# Designing a minibinder for TraW

The target is conjugal transfer protein TraW from Alteromonadaceae, possibly a single domain of it.

Target sequence: MKLRMLSVMLLAGSSLLANAIEIKVGDVYPVKEKSMEELIAARIQSADMEQKLLNYTKTFEAGITIPAAAVDKEYAFTPWYVLQEDIRDQNNQVLFPKGFRFNPLTKVRAPGRLVFFDETQVDWVIENSLAGDHLVMTSGDVYTAMEKLKARVYLLDAKTHERLDVSAVPSIYEQKLNDFHFTVNQYAF

Starting binder: DDDDEDDRLEEYAEYFEGFNFEELILAVIAYFLFFPNNNDDDYQKAVEILLEILERVYERLKAKGDPNAETVLKLIKALLQMYQ

In silico complex, binder last:
């Protein structure tokens, strides 16, 4: 069962996470039980909102122009993250200050490969992608790409572009077993 | 297949089960950094998957009598309240 909520914050998670650690004592289960019923009701009502958002994703352009890779290239990349605001505990004490720097790959395994490509490279993705890959289109018609690929395609946003330093396409970011960095492969196109 | 999704969620839950509270907070941040999205539905899906993983972490810790189960449950509750 897949649940969808329109109230998910669009912020880069910092505001969401600040609220997540401000925990107050309360009844453990009533919120979860009520939230599930509310999630179901919101899912029914959000059907129209889903169609509106899907129509928005069909009408774009303006992705991020990233040049085609001129040569094959492989290198290691560590996606250091810097907290944008303090994270505080229930006593309002700072757990992690703004400016705290950590490597996210020491805390979570990347959920699969990230495959970056533009709309001229869809055939390359068909030939080179694996099951479980996260397909991220840098520019172009996402809807047409999804139909050709028979898979979900995401659009590269400015934060991800900057955070992962995506410099050429097609490219694959992979966290290999026992690594705490991405191995990045750029493929001549 | 739905069985493949359950296996992936359980694998994540096993990985996070060994984290202390501070590490789990950073793991939640890290999780959202790697989830690509185009719209509110993608964020909603990411939050739902994270909640499913944390609920499995809670159950695993509770079954072991690990006191960190209470901490994970508080994190789940905080995430659910932010949903509203």
């Amino acid at each position: 069962m897949k649940l969808r909520m329109l109230s998910v914050m669009l912020l880069a998670g910092s505001s969401l996470l600040a609220n997540a650690i401000e925990i107050k004592v309360g009844d453990v289960y009533p919120v979860k039980e009520k939230s599930m019923e509310e999630l179901i009701a919101a899912r029914i009502q959000s059907a129209d909102m889903e169609q509106k958002l899907l129509n928005y994703t069909k009408t774009f352009e303006a992705g991020i122009t990233i040049p085609a890779a001129a040569v094959d290239k492989e290198y290691a990349f560590t996606p250091w993250y810097v907290l944008q605001e303090d994270i505080r505990d229930q006593n309002n004490q700072v757990l992690f200050p703004k400016g705290f720097r950590f490597n996210p790959l020491t805390k979570v395994r990347a959920p699969g490969r990230l495959v970056f490509f533009d709309e001229t490279q869809v055939d390359w993705v068909i030939e080179n992608s694996l099951a479980g890959d996260h397909l991220v289109m840098t520019s172009g018609d996402v809807y047409t790409a999804m139909e050709k690929l028979k898979a979900r395609v995401y659009l590269l946003d400015a934060k991800t572009h900057e955070r992962l330093d995506v410099s050429a396409v097609p490219s694959i970011y992979e966290q290999k077993l026992n690594d705490f960095h991405f191995t990045v492969n750029q493929y001549a196109f | 297949d739905d069985d493949d999704e359950d296996d992936r969620l359980e694998e994540y839950a096993e990985y996070f089960e060994g984290f202390n509270f501070e590490e789990l907070i950073l793991a939640v941040i890290a999780y959202f950094l790697f989830f690509p999205n185009n719209n509110d539905d993608d964020y909603q899906k990411a939050v739902e998957i994270l909640l499913e993983i944390l609920e499995r972490v809670y159950e695993r810790l509770k079954a072991k009598g690990d006191p960190n189960a209470e901490t994970v449950l508080k994190l789940i509750k905080a995430l659910l309240q932010m949903y509203q």

All structures and outcomes below are computed predictions, and real binding may differ.

## 1. L33V/Y43R/Q44K/Y83R

The binder's Leu33 packs against TraW's Tyr81, Pro104 and Arg163, and its backbone hydrogen-bonds to Arg163; the other edited residues make no steady contact. How does this candidate compare with the start?

It ranks far worse and has no reliable pose. Valine may be too short for this site, though any of the edits could contribute.

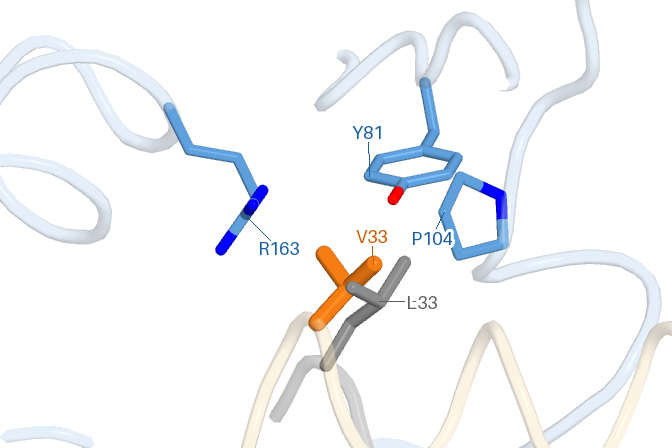
L33V near TraW's Tyr81, Pro104 and Arg163, with the old side chain gray, the new one orange and target residues blue. Throughout, dashed lines are the polar contacts of just the one model drawn; the discussion ignores those that don't recur across predictions.

## 2. E22D/A30Q/Q44G/M82H

Binder Glu22 touches TraW's Phe96, and Ala30 sits against its Pro104 and Val108; Gln44 and Met82 lack stable contacts. What do these edits do?

Predicted affinity decreases sharply, and the binder's placement becomes uncertain. Glutamine may crowd alanine's snug site, while glycine could loosen helix 3.

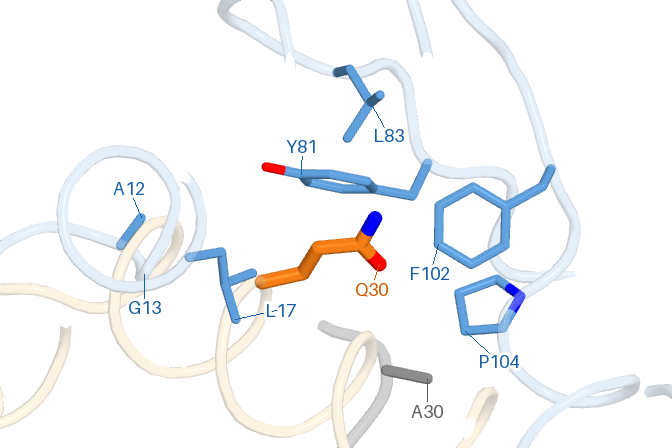
A30Q laid onto the earlier pose, near TraW's Tyr81, Phe102 and Pro104.

## 3. E23F/F34K/K74R/L75F

Binder Phe34 rests on TraW's Pro79, Pro104, Leu105, Val108 and Phe182. Glu23 grazes the target's Lys107, while Lys74 and Leu75 have no steady partner. What follows from replacing them?

The candidate badly underperforms in silico, with no dependable pose. A charged lysine in that hydrophobic patch is a plausible cause.

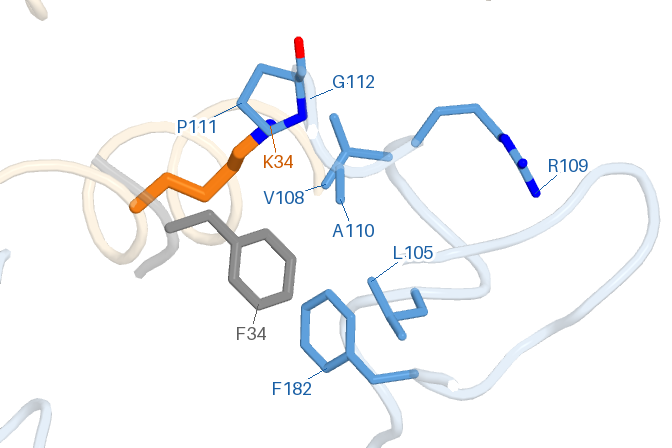
F34K laid onto the earlier pose, near TraW's Leu105, Val108 and Phe182.

## 4. F19M/N37P/K64E/L80R

In the binder's loops, Phe19 packs against TraW's Lys107 and Asn37 brushes its Tyr154 and Leu155; Lys64 and Leu80 make no lasting contact. Which way does the prediction move?

The edits are predicted to weaken binding. In a different pose, Met19 only skims Lys107 and Pro37 meets TraW's Leu16. Losing the ring or stiffening the loop could be responsible.

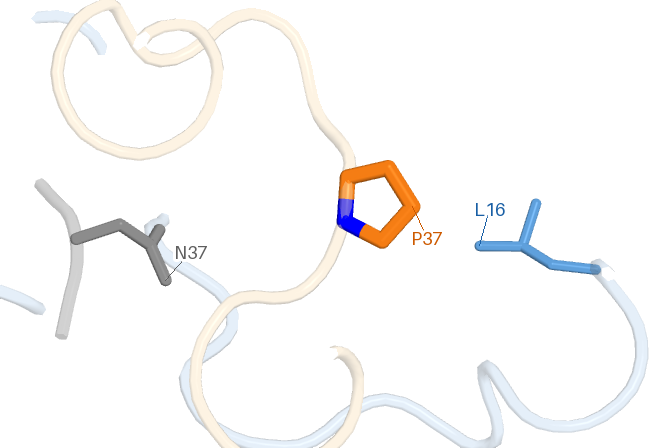
N37P beside TraW's Leu16, with the old binder laid onto the new pose.

## 5. Y12N/K74Q

Tyr12, on binder helix 1, lies against TraW's Val108 and Pro111; Lys74 has no steady contact. How does a smaller, polar residue fare here?

This candidate ranks worse, so the start remains the running best. No trustworthy pose emerges to show which edit matters.

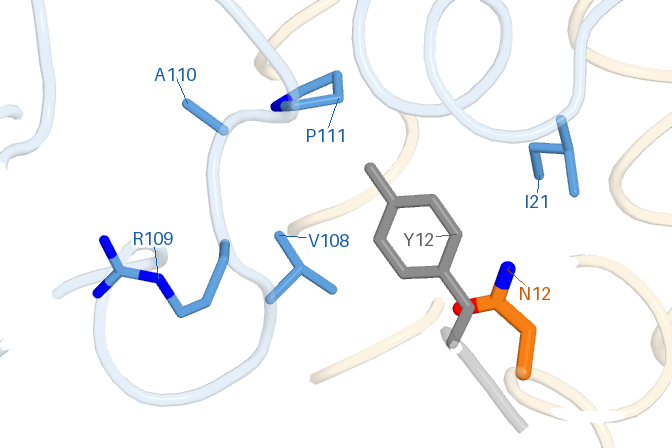
Y12N near TraW's Val108, Arg109 and Pro111.

## 6. Y12N/Y15F

Binder Tyr12 touches TraW's Val108 and Pro111, and Tyr15 its Lys107, Val108 and Arg109. What happens when both change?

The pair is predicted to strengthen binding, and the candidate becomes the running best. Asn12 contacts Arg109 and hydrogen-bonds to its backbone, while Phe15 adds the target's Thr106. As the pose shifts, binder Tyr31 reaches Val108 and Pro36 reaches Leu114, though Asn38 loses its bond to TraW's Val153. Helix 1 may now sit better along this loop. Given candidate 5, the benefit of Asn12, if any, seems to depend on its companions.

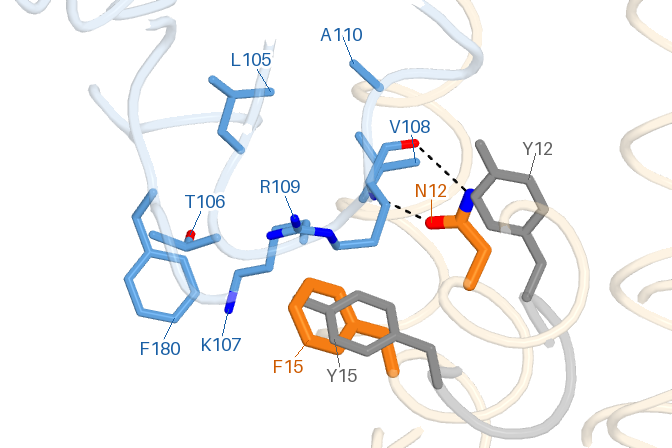
Y12N/Y15F beside TraW's Thr106, Lys107, Val108 and Arg109.

## 7. L33V/K74Q

Binder Leu33 still meets TraW's Tyr81, Pro104 and Arg163, and Lys74 has no firm contact. How does valine do in this setting?

Predicted affinity falls steeply, and no pose is convincing. Valine is shorter than leucine and less suited to a helix, either of which might matter.

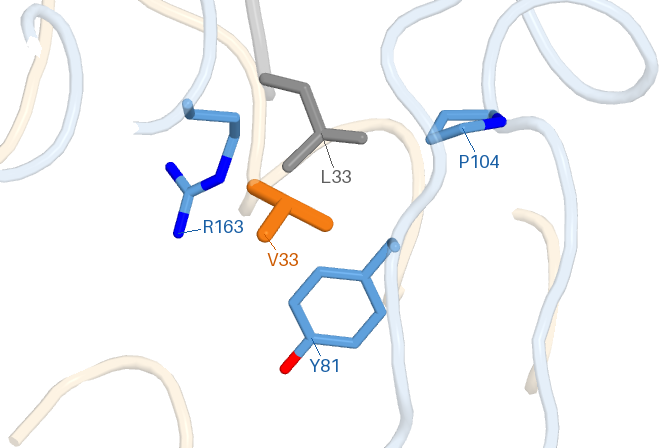
L33V near TraW's Tyr81, Pro104 and Arg163.

## 8. F19W/Q81K

Binder Phe19 leans on TraW's Lys107, while Gln81 lacks a steady partner. What comes of a larger ring and an added charge?

They are expected to reduce affinity greatly, and the model cannot place the binder reliably. Tryptophan may be too bulky, but Q81K cannot be ruled out.

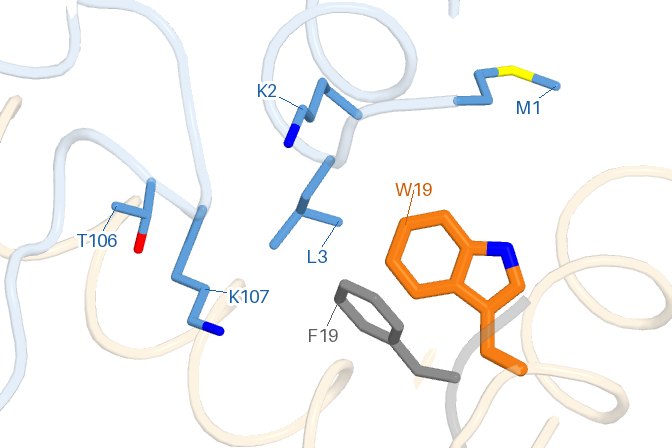
F19W near TraW's Thr106 and Lys107.

## 9. E11R/Q44E

In the running best, Glu11 forms a salt bridge with TraW's Arg109; Gln44 has no stable contact. What do these charge changes bring?

The candidate ranks far worse, without a settled pose. Arginine facing arginine probably turns attraction into repulsion.

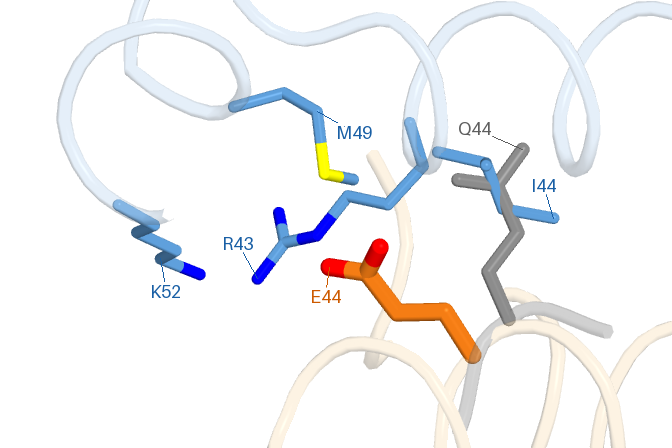
Q44E near TraW's Arg43, Ile44 and Lys52.

## 10. L33I/Q44K

Binder Leu33 packs on TraW's Tyr81, Pro104 and Arg163, with a backbone hydrogen bond to Arg163; Gln44 is unengaged. How do leucine's isomer and a lysine compare?

They are predicted to weaken binding substantially. In a shifted pose, Ile33 keeps the packing but loses the hydrogen bond, and Lys44 touches TraW's Ile44 and forms a salt bridge with its Asp48. Branching next to the backbone, as in valine, may fit position 33 poorly.

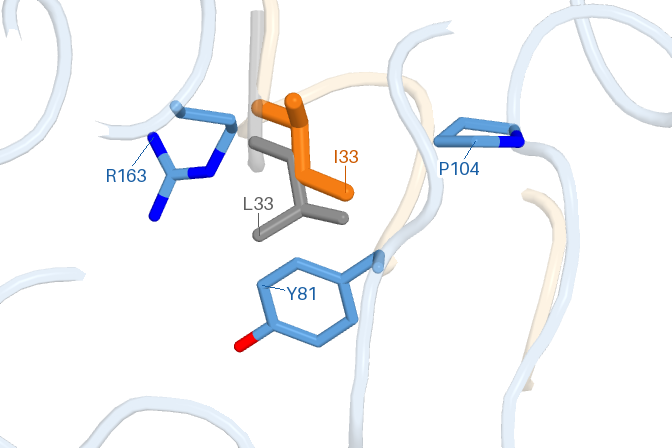
L33I beside TraW's Tyr81, Pro104 and Arg163.

## 11. Y31F/F34L/T71Q/K74Q

On binder helix 2, Tyr31 touches TraW's Val108, and Phe34 its Pro79, Pro104, Leu105, Val108 and Phe182. Thr71 and Lys74 make no regular contact. What is the combined effect?

The candidate outperforms the running best in silico and replaces it, carrying all these edits forward. Phe31 stays on Val108, Leu34 gives up only Pro79, and neither glutamine engages the target. The pose shifts, bringing binder Ile29 onto TraW's Phe102. Trimmer hydrophobic side chains may seat the helix better, although no edit is isolated.

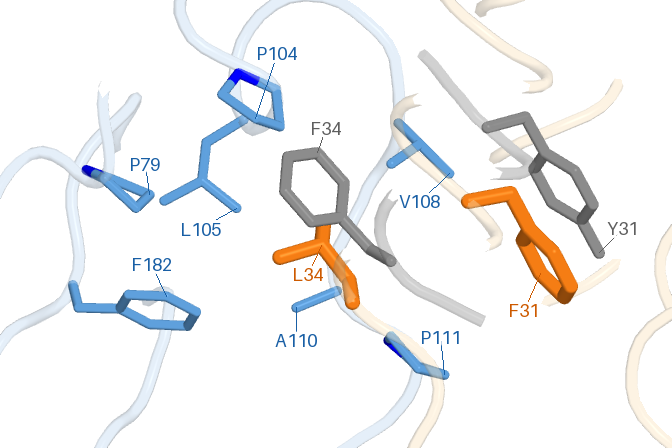
Y31F/F34L beside TraW's Pro104, Leu105, Val108 and Phe182.

## 12. E22P/N38Q

Binder Glu22 lies on TraW's Leu95 and Phe96. Asn38 packs against the target's Tyr154 and hydrogen-bonds to its Leu155 backbone. How do proline and a longer amide perform?

Predicted affinity decreases markedly. Both new residues keep the old contacts, and Gln38 also packs on Leu155, but the pose shifts. Despite gains elsewhere, binder Ala27, Phe35 and Pro36 lose TraW's Lys107, His134 and Leu114, respectively. The longer amide may displace its loop.

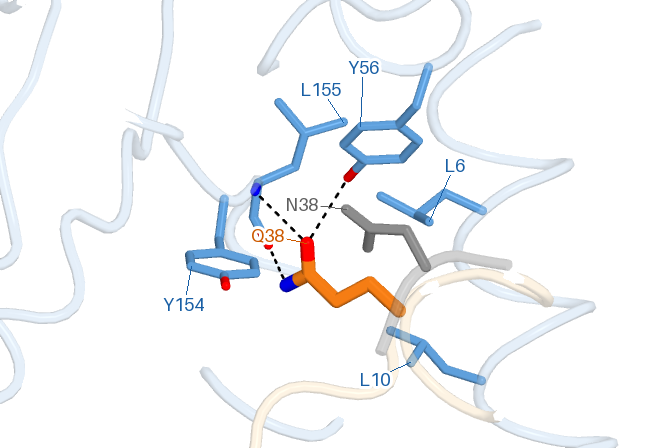
N38Q near TraW's Tyr154 and Leu155, with the old binder laid onto the new pose.

## 13. E52N/E55D

Glu52 and Glu55, on binder helix 3, have no steady target contact. What does shortening them do?

The candidate ranks about the same, and the running best stays. The pose shifts, but neither replacement engages TraW, which probably explains the tolerance.

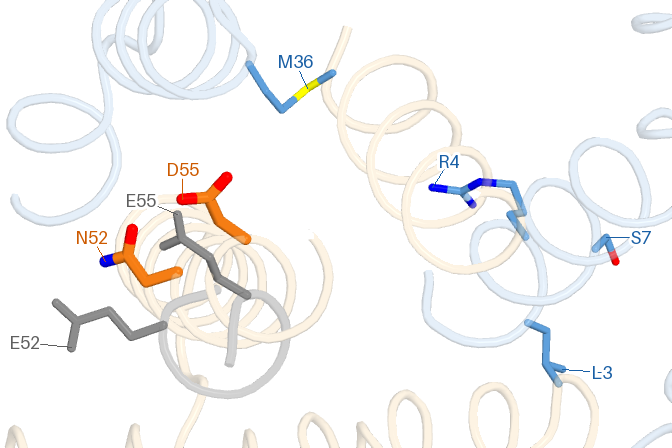
E52N/E55D with TraW's Leu3, Arg4, Ser7 and Met36.

## 14. R8T/K45E

Binder Arg8 packs against TraW's Pro111, whereas Lys45 has no consistent partner. How does removing both positive charges play out?

It is expected to reduce affinity. Thr8 still touches Pro111, Glu45 grazes the target's Tyr154, and the shifted pose adds contacts elsewhere. These contacts do not explain the decline.

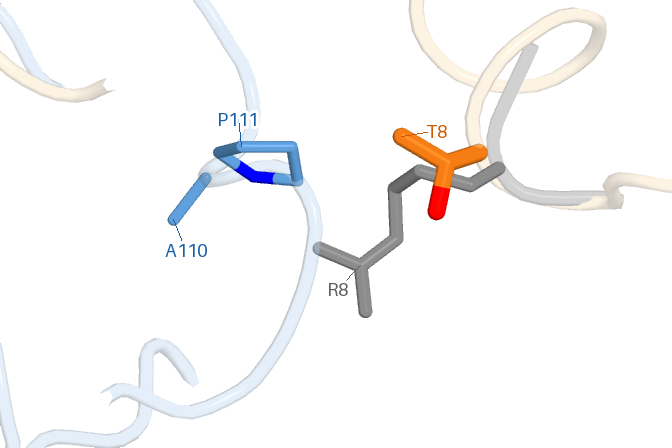
R8T near TraW's Ala110 and Pro111, with the old binder laid onto the new pose.

## 15. E59H/A78V

Binder Glu59 makes no steady contact, and Ala78 just brushes TraW's Ala20. What results from editing these peripheral positions?

The candidate ranks far worse. It adopts a different pose, with Val78 skimming TraW's Ile87 and His59 unengaged. Such sparse contacts explain little; the binder's own packing may be disturbed.

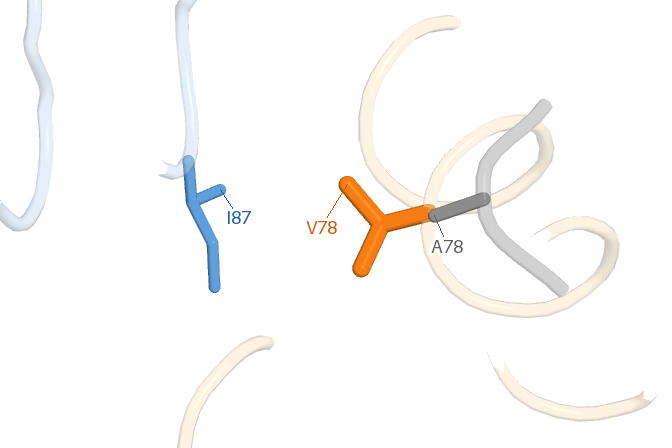
A78V near TraW's Ile87, with the old binder laid onto the new pose.

## 16. N12D/L33R/F35I/K77N

Binder Asn12 bonds to TraW's Arg109 backbone, Leu33 meets its Tyr81 and Arg163, Phe35 its Pro111 and His134, and Lys77 grazes its Gly13 and Leu17. Where do these edits lead?

Predicted affinity drops heavily, and the pose is uncertain. Arg33 could be repelled by Arg163, though several contacts change at once.

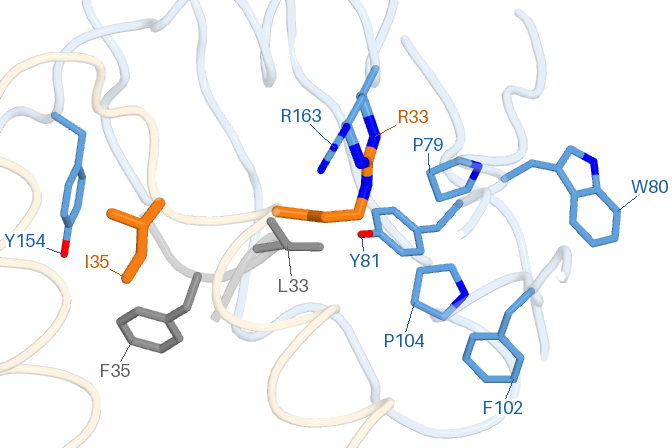
L33R/F35I near TraW's Tyr81, Tyr154 and Arg163.

## 17. L33V/N37P

Binder Leu33 contacts TraW's Tyr81 and Arg163, while Asn37 lightly touches its Tyr154 and Asp157. How does this pairing fare?

It underperforms in silico by a wide margin. Val33 keeps both partners and the backbone hydrogen bond, but Pro37 has no steady contact and the pose differs. Both edits may strain the turn out of helix 2.

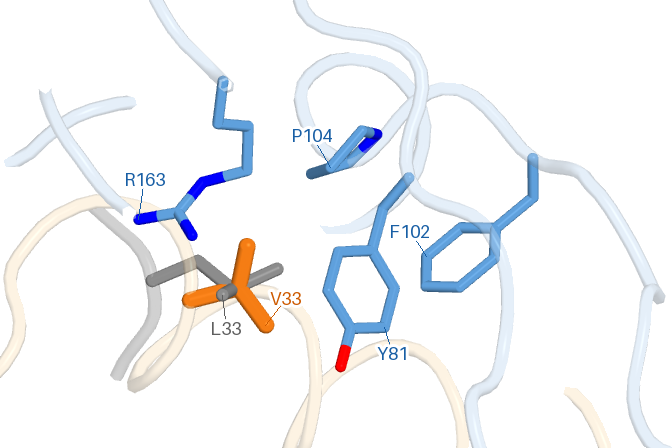
L33V beside TraW's Tyr81, Phe102, Pro104 and Arg163.

## 18. E23D/N38Q

Binder Glu23 forms a salt bridge with TraW's Lys107, and Asn38 holds its Tyr154 and Leu155. What happens when only side-chain lengths change?

The edits are predicted to weaken binding considerably. The salt bridge and hydrogen bond survive, but the pose shifts: binder Asn12, Phe35 and Pro36 lose packing against TraW's Arg109, His134 and Leu114, respectively. The last two losses echo candidate 12, suggesting that Gln38 displaces the loop.

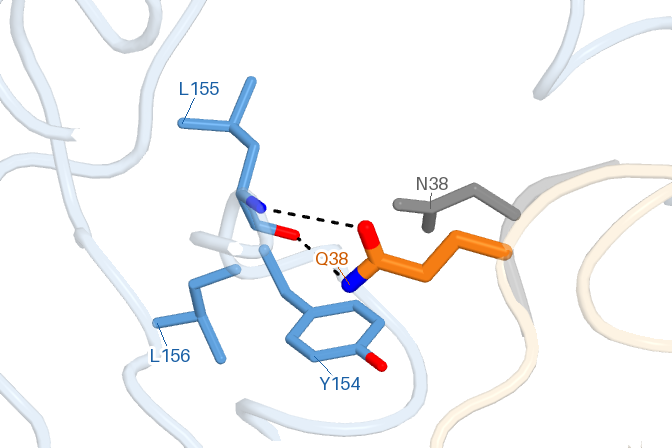
N38Q near TraW's Tyr154, Leu155 and Leu156, with the old binder laid onto the new pose.

## What TraW favors in a binder

The best design is candidate 11, carrying Y12N/Y15F/Y31F/F34L/T71Q/K74Q. It ranks far better than the start and has a confidently predicted interface.

Final sequence: DDDDEDDRLEENAEFFEGFNFEELILAVIAFFLLFPNNNDDDYQKAVEILLEILERVYERLKAKGDPNAEQVLQLIKALLQMYQ

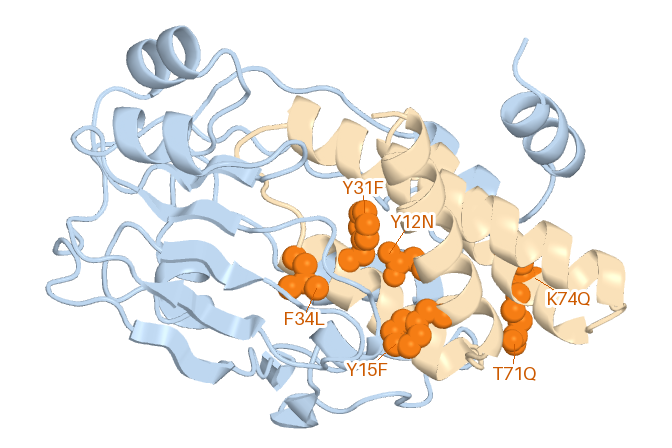
The final complex, with TraW pale blue, the binder pale orange and side chains that differ from the start as orange spheres.

The predictions favor a hydrophobic face on binder helix 2. Ile25, Leu26 and Ile29 cover TraW's Ile87, Phe96, Phe100 and Phe102, while small Ala30, Phe31 and Leu34 gather around its Val108. Leucine is preferred at binder position 33, against the target's Tyr81 and Arg163: every candidate replacing it ranks far worse, though always with other edits.

Along TraW's stretch from Thr106 to Pro111, the predictions favor the binder's aromatic Phe15, Phe16 and Phe19, Asn12 for a backbone hydrogen bond, and acidic Glu11 and Glu23 opposite Arg109 and Lys107. The binder's Phe35, Pro36 and short, polar Asn38 hold the region around TraW's His134 and Tyr154, and Asp42 pairs with its Arg152.

The predictions argue against positive charge at binder positions 11, 33 and 34, added bulk at 19 and 30, proline at 22 and 37, and a longer amide at 38. These are inferences from combined edits, but they suggest that overall fit matters more than keeping or adding any single contact.